# Asgard Gar1 and a Nanobody: Questions and Answers on Binder Design

The target is the H/ACA RNA-protein complex protein Gar1 from the Asgard group.

Target sequence: MRRLGNVLHVSTRGSLIIRCEKTPPIGGKVVNKKVEPVGKIIDVFGPVNSPYVAIRAKHSDKIKHDKDEDARRAYLESYIGQVMYLYKK

Starting nanobody, and the first current lead: QVQLVESGGGLVQAGGSLRLSCAASGSTVSRNLVGWYRQAPGKQRELVAAISPRGTIQYADSVKGRFTISRDNAKNTVYLQMNSLKPGDTAVYYCNLYRPSDSNPTEYWGQGTQVTVSS

Computed backbone of the complex, before any changes:
Amino acid sequence: MRRLGNVLHVSTRGSLIIRCEKTPPIGGKVVNKKVEPVGKIIDVFGPVNSPYVAIRAKHSDKIKHDKDEDARRAYLESYIGQVMYLYKK
Amino acid sequence: QVQLVESGGGLVQAGGSLRLSCAASGSTVSRNLVGWYRQAPGKQRELVAAISPRGTIQYADSVKGRFTISRDNAKNTVYLQMNSLKPGDTAVYYCNLYRPSDSNPTEYWGQGTQVTVSS
Repeated sequence: MRRLGNVLHVSTRGSLIIRCEKTPPIGGKVVNKKVEPVGKIIDVFGPVNSPYVAIRAKHSDKIKHDKDEDARRAYLESYIGQVMYLYKK
Repeated sequence: QVQLVESGGGLVQAGGSLRLSCAASGSTVSRNLVGWYRQAPGKQRELVAAISPRGTIQYADSVKGRFTISRDNAKNTVYLQMNSLKPGDTAVYYCNLYRPSDSNPTEYWGQGTQVTVSS
């Protein structure tokens, strides 16, 4: 697996944003250090040689209500600072 | 204009302690993600510790239990207390302030401060 970078923030649309040194492929599978699934790359933006990458996190079916939205945001924010990896086949 | 001024680096023996400071101006540490990164020769820069606007803290596994990040909002300063230092902690340590945005996020870096841990 290839190191992507650490999570910097959760976007207003609920994506994890990381800064990478190399452009990864859109649709690429993202895992944590333990090779546990996190999500997939849905967008790449910013400077060509140092892009920002948006990751749609794997969703839990437990989040259904407005109070669950606060819990969902807190769950996503728990990723801030964690290092993400591109899963290679 | 955002500026980050780092201090507190130096030479220390293994088992010793150092405290790094990152004084920010032109942006507030409490409203942004602020973190410490380090880079050893021949290695990629890696996150050491970060503190979010909400106060959520993350550490690299290699420093958990030894390093403590903290924030003083009145002084607009973020600290890294480094205890039980090891030779493998030798690196240039950089402060980073990340200003989030959905379309145009911005990062600011300090100049770096050298930490050298001798055996």

Every structure and every binding outcome here is computed, not measured, and any of them may be mistaken. Residues are numbered sequentially along each chain as shown, not by an antibody scheme.

## D102W/E107Q

Q: May I ask you to tell me whether the D102W/E107Q variant is predicted to bind the target less or more avidly than the current lead?

A: Less avidly, by a wide predicted margin, so the lead is unchanged. Both residues sit in the binder's CDR3. D102 hydrogen-bonds to T12 in a target loop and packs against S11 and T12, while E107 forms a salt bridge with target R19 and a hydrogen bond to Y52. The variant gives no dependable pose. Losing two negative charges, one of them facing R19, probably hurts, but the round can't divide the blame.

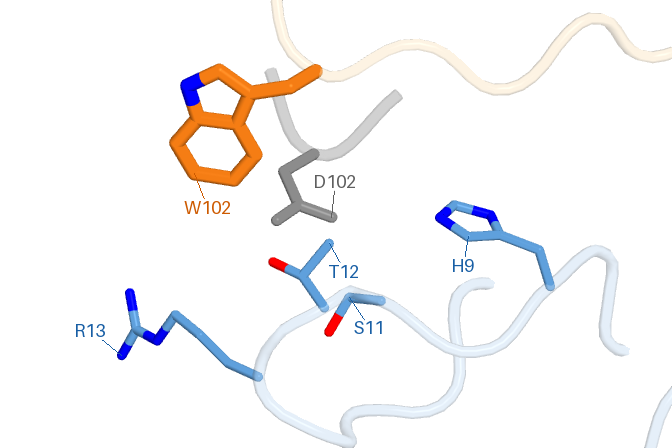
Binder edit D102W laid onto the earlier design's pose, near target H9, S11, T12 and R13; the old side chain is gray, the new one orange and the target's residues blue. Only one of the repeated predictions is pictured each time, with dashes for its possible hydrogen bonds; the text follows the consensus of the predictions, so the two can differ.

## P105E/E107Q

Q: Does P105E/E107Q do anything to predicted binding at all?

A: Yes, it is expected to weaken it greatly, and the starting design still leads. In CDR3, P105 packs against target F45 and Y52, beside the contacts of E107 with R19 and Y52. No reliable pose replaces them. P105E puts a charge where a nonpolar side chain met two aromatic ones, a likely mismatch, though E107Q changes at the same time.

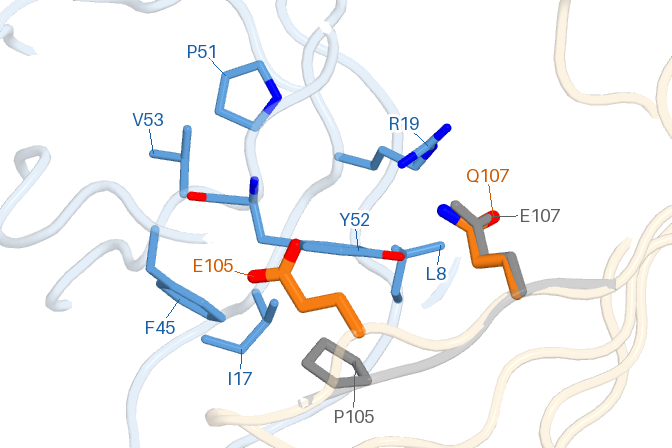
Binder edits P105E and E107Q laid onto the earlier design's pose, near target L8, I17, R19, F45, P51, Y52 and V53.

## R54H/Y98L

Q: Say whether R54H/Y98L is predicted to hurt or help the binder's binding to the target.

A: It hurts, and badly, according to the model; neither edit is kept. R54, in CDR2, forms a salt bridge with E77 on a target helix. Y98, in CDR3, packs against strand residues L8 and H9 and hydrogen-bonds to H9. The variant's placement is too uncertain to read new contacts. Leucine is greasy enough for L8 but cannot make a side-chain hydrogen bond to H9, which may be part of the problem.

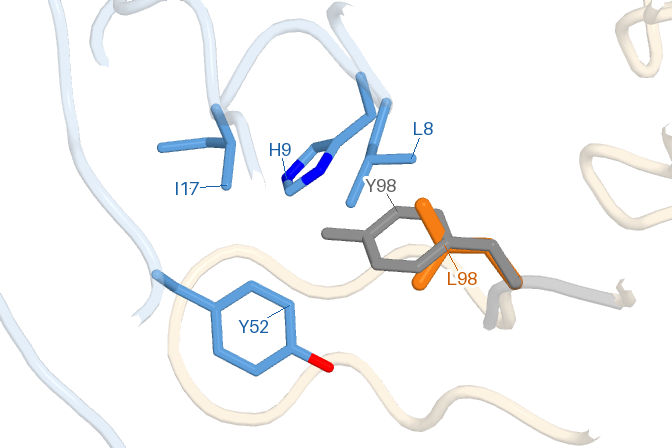
Binder edit Y98L laid onto the earlier design's pose, near target L8, H9, I17 and Y52.

## Q58W/S103I

Q: Is the Q58W/S103I variant predicted to bind the target worse?

A: No, far better, and both edits carry forward into a new current lead. In CDR2, Q58 hydrogen-bonds to the backbone of target S78 and packs on G81; W58 instead packs across I80, G81 and Q82. In CDR3, residue 103 grazes F45 both before and after. Some contacts disappear elsewhere: L33 with I80, Y37 with N6, and L47 with G81. The broad aromatic ring at 58 plausibly makes up for them, but S103I is not tested alone.

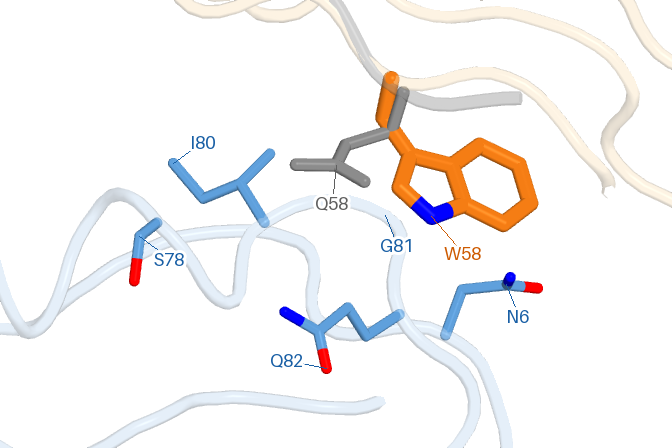
Binder edit Q58W near target N6, S78, I80, G81 and Q82.

## Y98T/T106R

Q: Label the Y98T/T106R variant as gain, loss, or neutral with respect to predicted binding.

A: Loss, and a large one in the prediction; W58 and I103 stay in a lead that is otherwise untouched. Y98 now packs on target L8, H9 and Y52 and keeps its hydrogen bond to H9, while T106 only grazes Y52. The new pose can't be trusted. Threonine is too small to fill tyrosine's place, a likely handicap, though the added arginine may contribute.

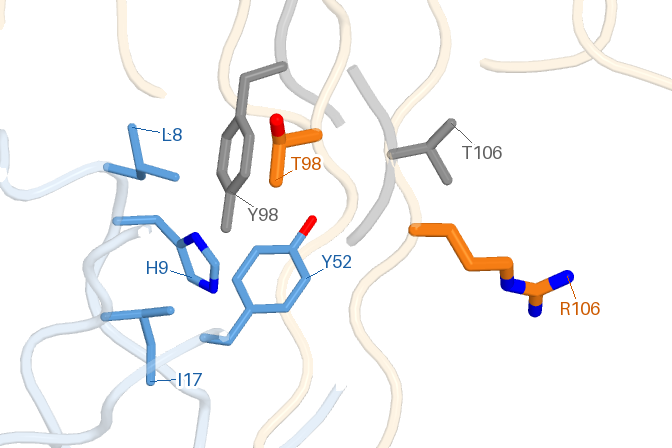
Binder edits Y98T and T106R near target L8, H9, I17 and Y52.

## L33M/S52M

Q: What happens to predicted binding in the L33M/S52M variant?

A: It likely goes down, and steeply, so both edits are dropped. Yet the edited positions keep their partners: residue 33 in CDR1 still packs on target L8, and residue 52 in CDR2 still packs on I80. E107 even gains a hydrogen bond to Y52. The losses lie nearby, where R54 no longer packs on E77, nor W58 on Q82. These modest shifts don't fully explain so large a drop.

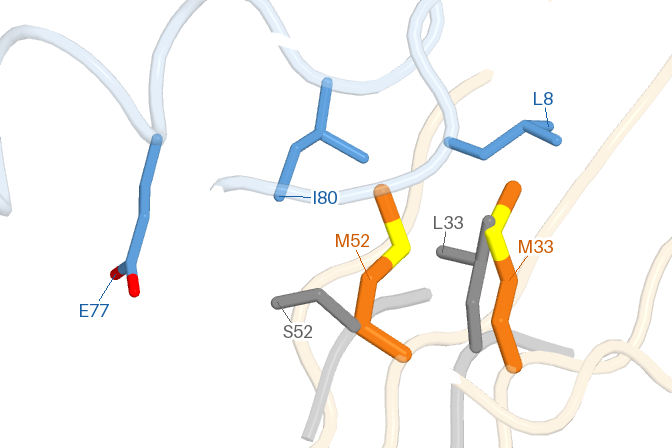
Binder edits L33M and S52M near target L8, E77 and I80.

## R54K/E107Y

Q: May I ask whether the R54K/E107Y variant is predicted to bind the target less or more avidly than the current lead?

A: Less avidly, and by a lot, if the model is right; R54 and E107 remain. In the lead, R54 packs on target E77 but also lies close to R73, a like charge. E107 pairs with R19. No firm pose emerges for the variant. Lysine keeps the positive charge at 54, whereas tyrosine gives up the negative charge facing R19, so the second edit is the easier one to suspect.

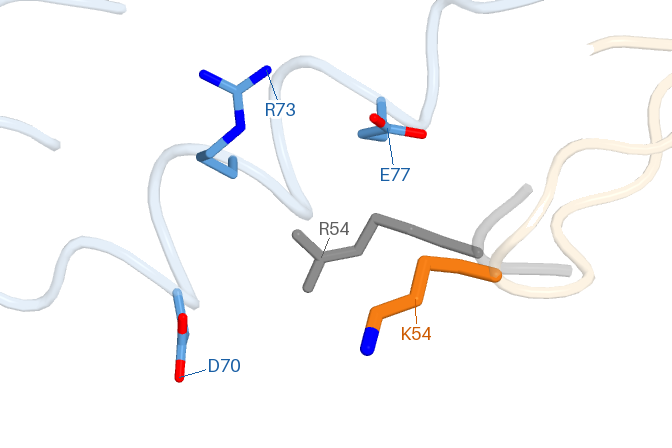
Binder edit R54K laid onto the earlier design's pose, near target D70, R73 and E77.

## R54S/Y98F

Q: Does R54S/Y98F do anything to predicted binding?

A: Yes, it is forecast to weaken it severely, and the lead stands. Serine is short and uncharged where R54 packs on target E77. Phenylalanine keeps the ring of Y98 but lacks the hydroxyl, so its side chain can't hydrogen-bond to H9. Either loss might matter; the unsettled pose doesn't show which does.

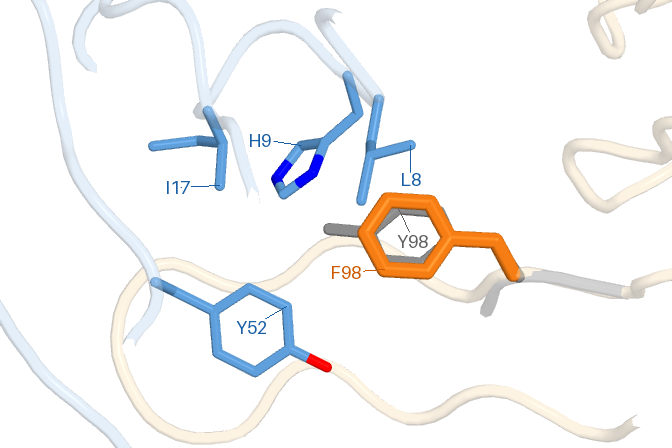
Binder edit Y98F laid onto the earlier design's pose, near target L8, H9, I17 and Y52.

## S52D/D102Y

Q: Say whether S52D/D102Y is predicted to hurt or help the binder's binding.

A: It hurts, with a large predicted drop, and neither edit is adopted. S52 packs on I80 in a target loop, while D102 hydrogen-bonds to both the side chain and backbone of T12. The model finds no convincing arrangement for the pair. An aspartate at 52 would bring negative charge toward nonpolar I80 and near acidic E77, a plausible penalty, but D102Y is just as much a suspect.

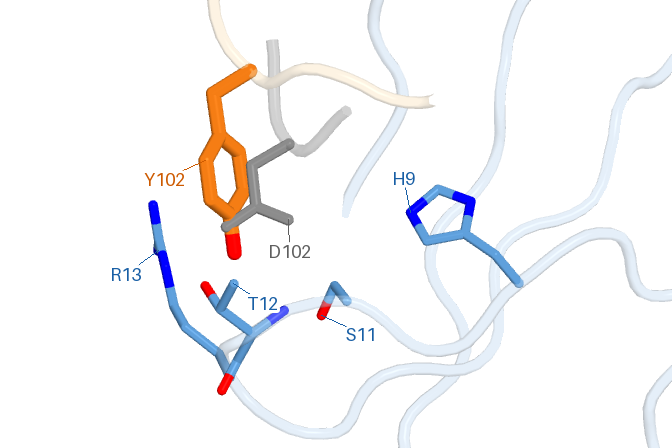
Binder edit D102Y laid onto the earlier design's pose, near target H9, S11, T12 and R13.

## R54H/T56A

Q: Is the R54H/T56A variant predicted to bind the target worse?

A: Yes, worse, though not drastically, and the lead keeps R54 and T56. Both positions are in CDR2. H54 only skims target E77, where R54 packed on it, and A56 loses the faint touch T56 had on the same residue. L33 gains packing on I80. Histidine's shorter side chain probably covers the helix less well, an effect the two edits share with no way to separate them.

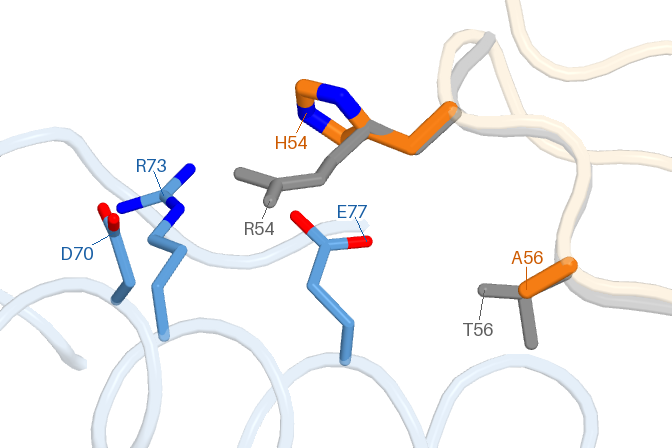
Binder edits R54H and T56A near target D70, R73 and E77.

## Y98F/P100A

Q: Label the Y98F/P100A variant as gain, loss, or neutral for predicted binding.

A: Loss, again predicted to be large, with nothing carried forward. Y98 and P100 both lie against H9 on the target strand, and Y98 also hydrogen-bonds to it. The modelled complex is not dependable. Phenylalanine can't supply that side-chain hydrogen bond, and alanine offers less surface than proline, so the grip on H9 may suffer twice.

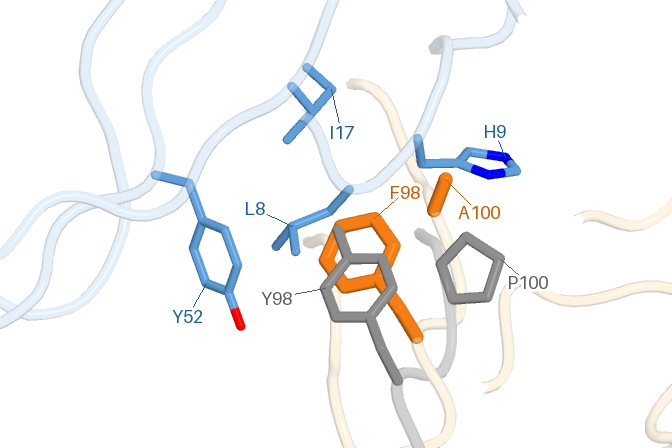
Binder edits Y98F and P100A near target L8, H9, I17 and Y52.

## L33I/D102N

Q: What happens to predicted binding in the L33I/D102N variant?

A: It likely falls sharply, so L33 and D102 stay. These look like gentle swaps. Isoleucine is as greasy as the leucine that packs on target L8, and asparagine is close in size to the aspartate that hydrogen-bonds to T12. Asparagine does lack the negative charge, which may count, but with no trustworthy pose the contacts leave the size of the drop unexplained.

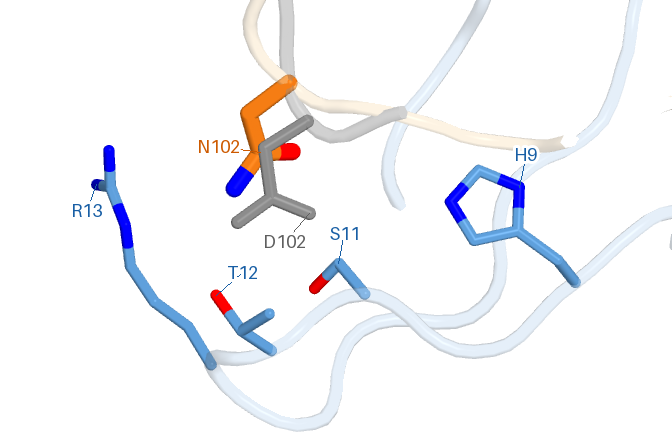
Binder edit D102N laid onto the earlier design's pose, near target H9, S11, T12 and R13.

## W58Y/E107D

Q: May I ask whether the W58Y/E107D variant is predicted to bind the target less or more avidly than the current lead?

A: More avidly, by a clear predicted step, and both edits join I103 in the new current lead. Y58 packs on target G81 alone, giving up I80 and Q82, while D107 keeps the salt bridge with R19 but not the packing. Elsewhere, L33 regains I80, L47 regains G81, and S52 gains a hydrogen bond to E77. The smaller ring at 58 may let these neighbors settle closer, though E107D is not separated from it.

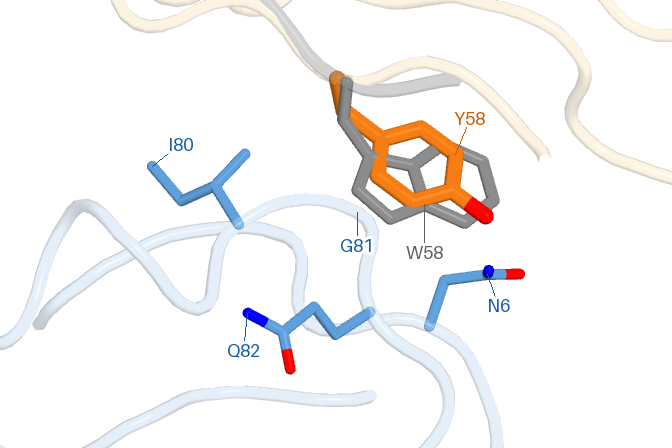
Binder edit W58Y near target N6, I80, G81 and Q82.

## L33Y/S52I

Q: Does L33Y/S52I do anything to predicted binding?

A: Yes, it is predicted to weaken it heavily, and the lead retains L33 and S52. On contacts alone this is surprising. Y33 adds H9 to target partners L8 and I80, I52 packs on E77 and I80, R54 forms a salt bridge with E77, and Y58 hydrogen-bonds to the backbone of G81. One loss is plain: isoleucine's side chain can't keep serine's hydrogen bond to E77. That alone hardly accounts for the result.

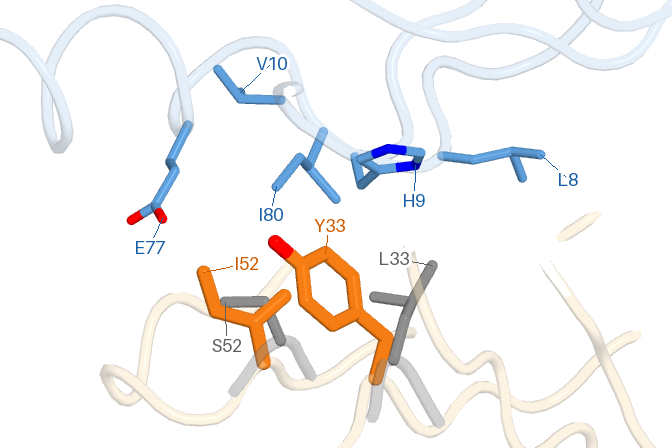
Binder edits L33Y and S52I near target L8, H9, V10, E77 and I80.

## Y58R/Y98F

Q: Say whether Y58R/Y98F is predicted to hurt or help the binder's binding.

A: It hurts a great deal, on the model's estimate, and Y58 and Y98 remain. Y58 packs on target G81, and Y98 packs on L8 and H9 with a hydrogen bond to H9. The variant has no well-defined pose. R58 swaps an aromatic ring for a charged chain, and F98 drops a hydroxyl; both are plausible causes, and they arrive together.

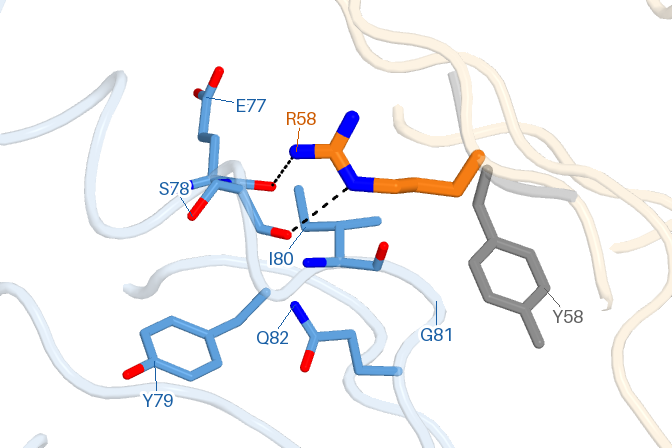
Binder edit Y58R near target E77, S78, Y79, I80, G81 and Q82.

## Y58S/Y98D

Q: Is the Y58S/Y98D variant predicted to bind the target worse?

A: Yes, far worse, and the lead does not change. Here the binder moves to a different pose. S58 packs on target P25 and I26 and hydrogen-bonds to the backbone of I26, while D98 forms salt bridges with K40 and R56. The new acid probably favors those basic residues over the L8 and H9 surface that Y98 covered.

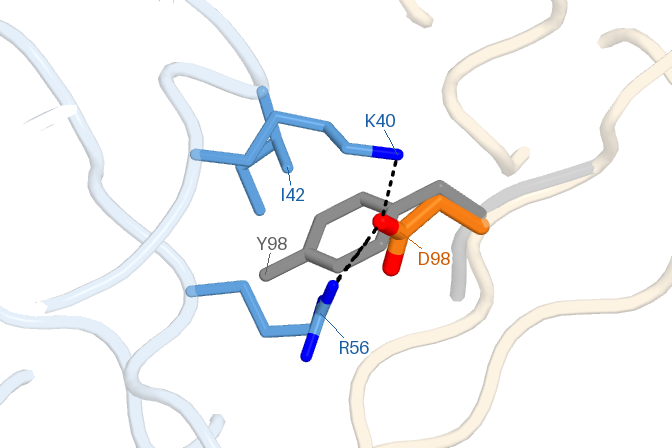
Binder edit Y98D near target K40, I42 and R56, with the old binder laid onto the new pose.

## R54W/Y58T

Q: Label the R54W/Y58T variant as gain, loss, or neutral for predicted binding.

A: Loss, and a heavy one by prediction, so R54 and Y58 are kept. R54 packs on target E77 despite sitting near R73, and Y58 packs on G81. The variant's pose is not dependable. Tryptophan cannot offer acidic E77 a positive charge, and threonine has no ring to lay on G81; either could contribute.

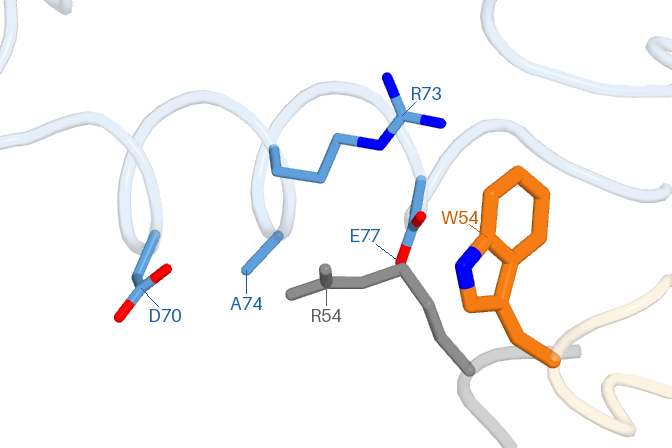
Binder edit R54W near target D70, R73, A74 and E77.

## The Best Design

The overall best is the lead from the W58Y/E107D round. Relative to the start it carries Q58Y, S103I and E107D, and it is predicted to bind far better.

Final sequence: QVQLVESGGGLVQAGGSLRLSCAASGSTVSRNLVGWYRQAPGKQRELVAAISPRGTIYYADSVKGRFTISRDNAKNTVYLQMNSLKPGDTAVYYCNLYRPSDINPTDYWGQGTQVTVSS

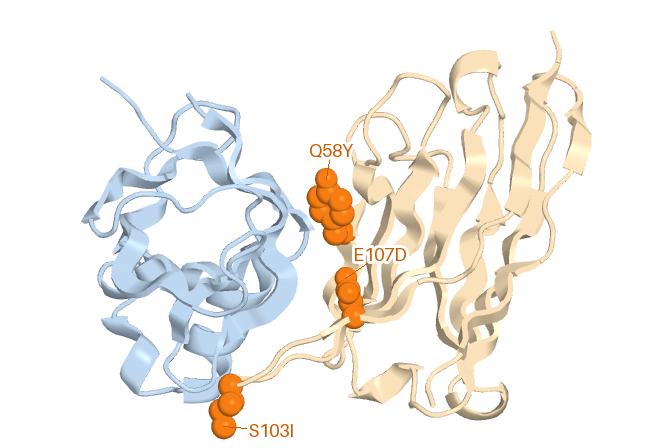
The whole final complex, with the target pale blue, the binder pale orange and the side chains that differ from the start shown as orange spheres.

## What This Target Wants From a Binder

The predictions favor an aromatic side chain at binder position 58, over target G81. Tryptophan and tyrosine both appear in improved designs, while arginine, serine and threonine appear only in much weaker ones, always beside a second edit.

At 107, keep a negative charge facing target R19. Aspartate sits in the best design, and glutamine and tyrosine come with large predicted losses. At 98, keep tyrosine, which offers both a ring for L8 and H9 and a hydrogen bond to H9. Leucine, threonine, phenylalanine and aspartate all accompany steep drops, though none is tested alone.

At 102, aspartate suits T12; tryptophan, tyrosine and asparagine all fare badly in combination. At 54, arginine is the safest choice near E77, even with R73 close by. Leucine at 33 and serine at 52 also look best left alone, for reasons the contacts don't fully reveal. Prolines 100 and 105 serve H9 and the F45/Y52 pair, and each has only one paired test behind it.

Avoid placing charge against the nonpolar and aromatic patches, or removing the acids that face R19 and T12. Be wary, too, of counting contacts: L33Y/S52I gains several and is still predicted to bind much worse.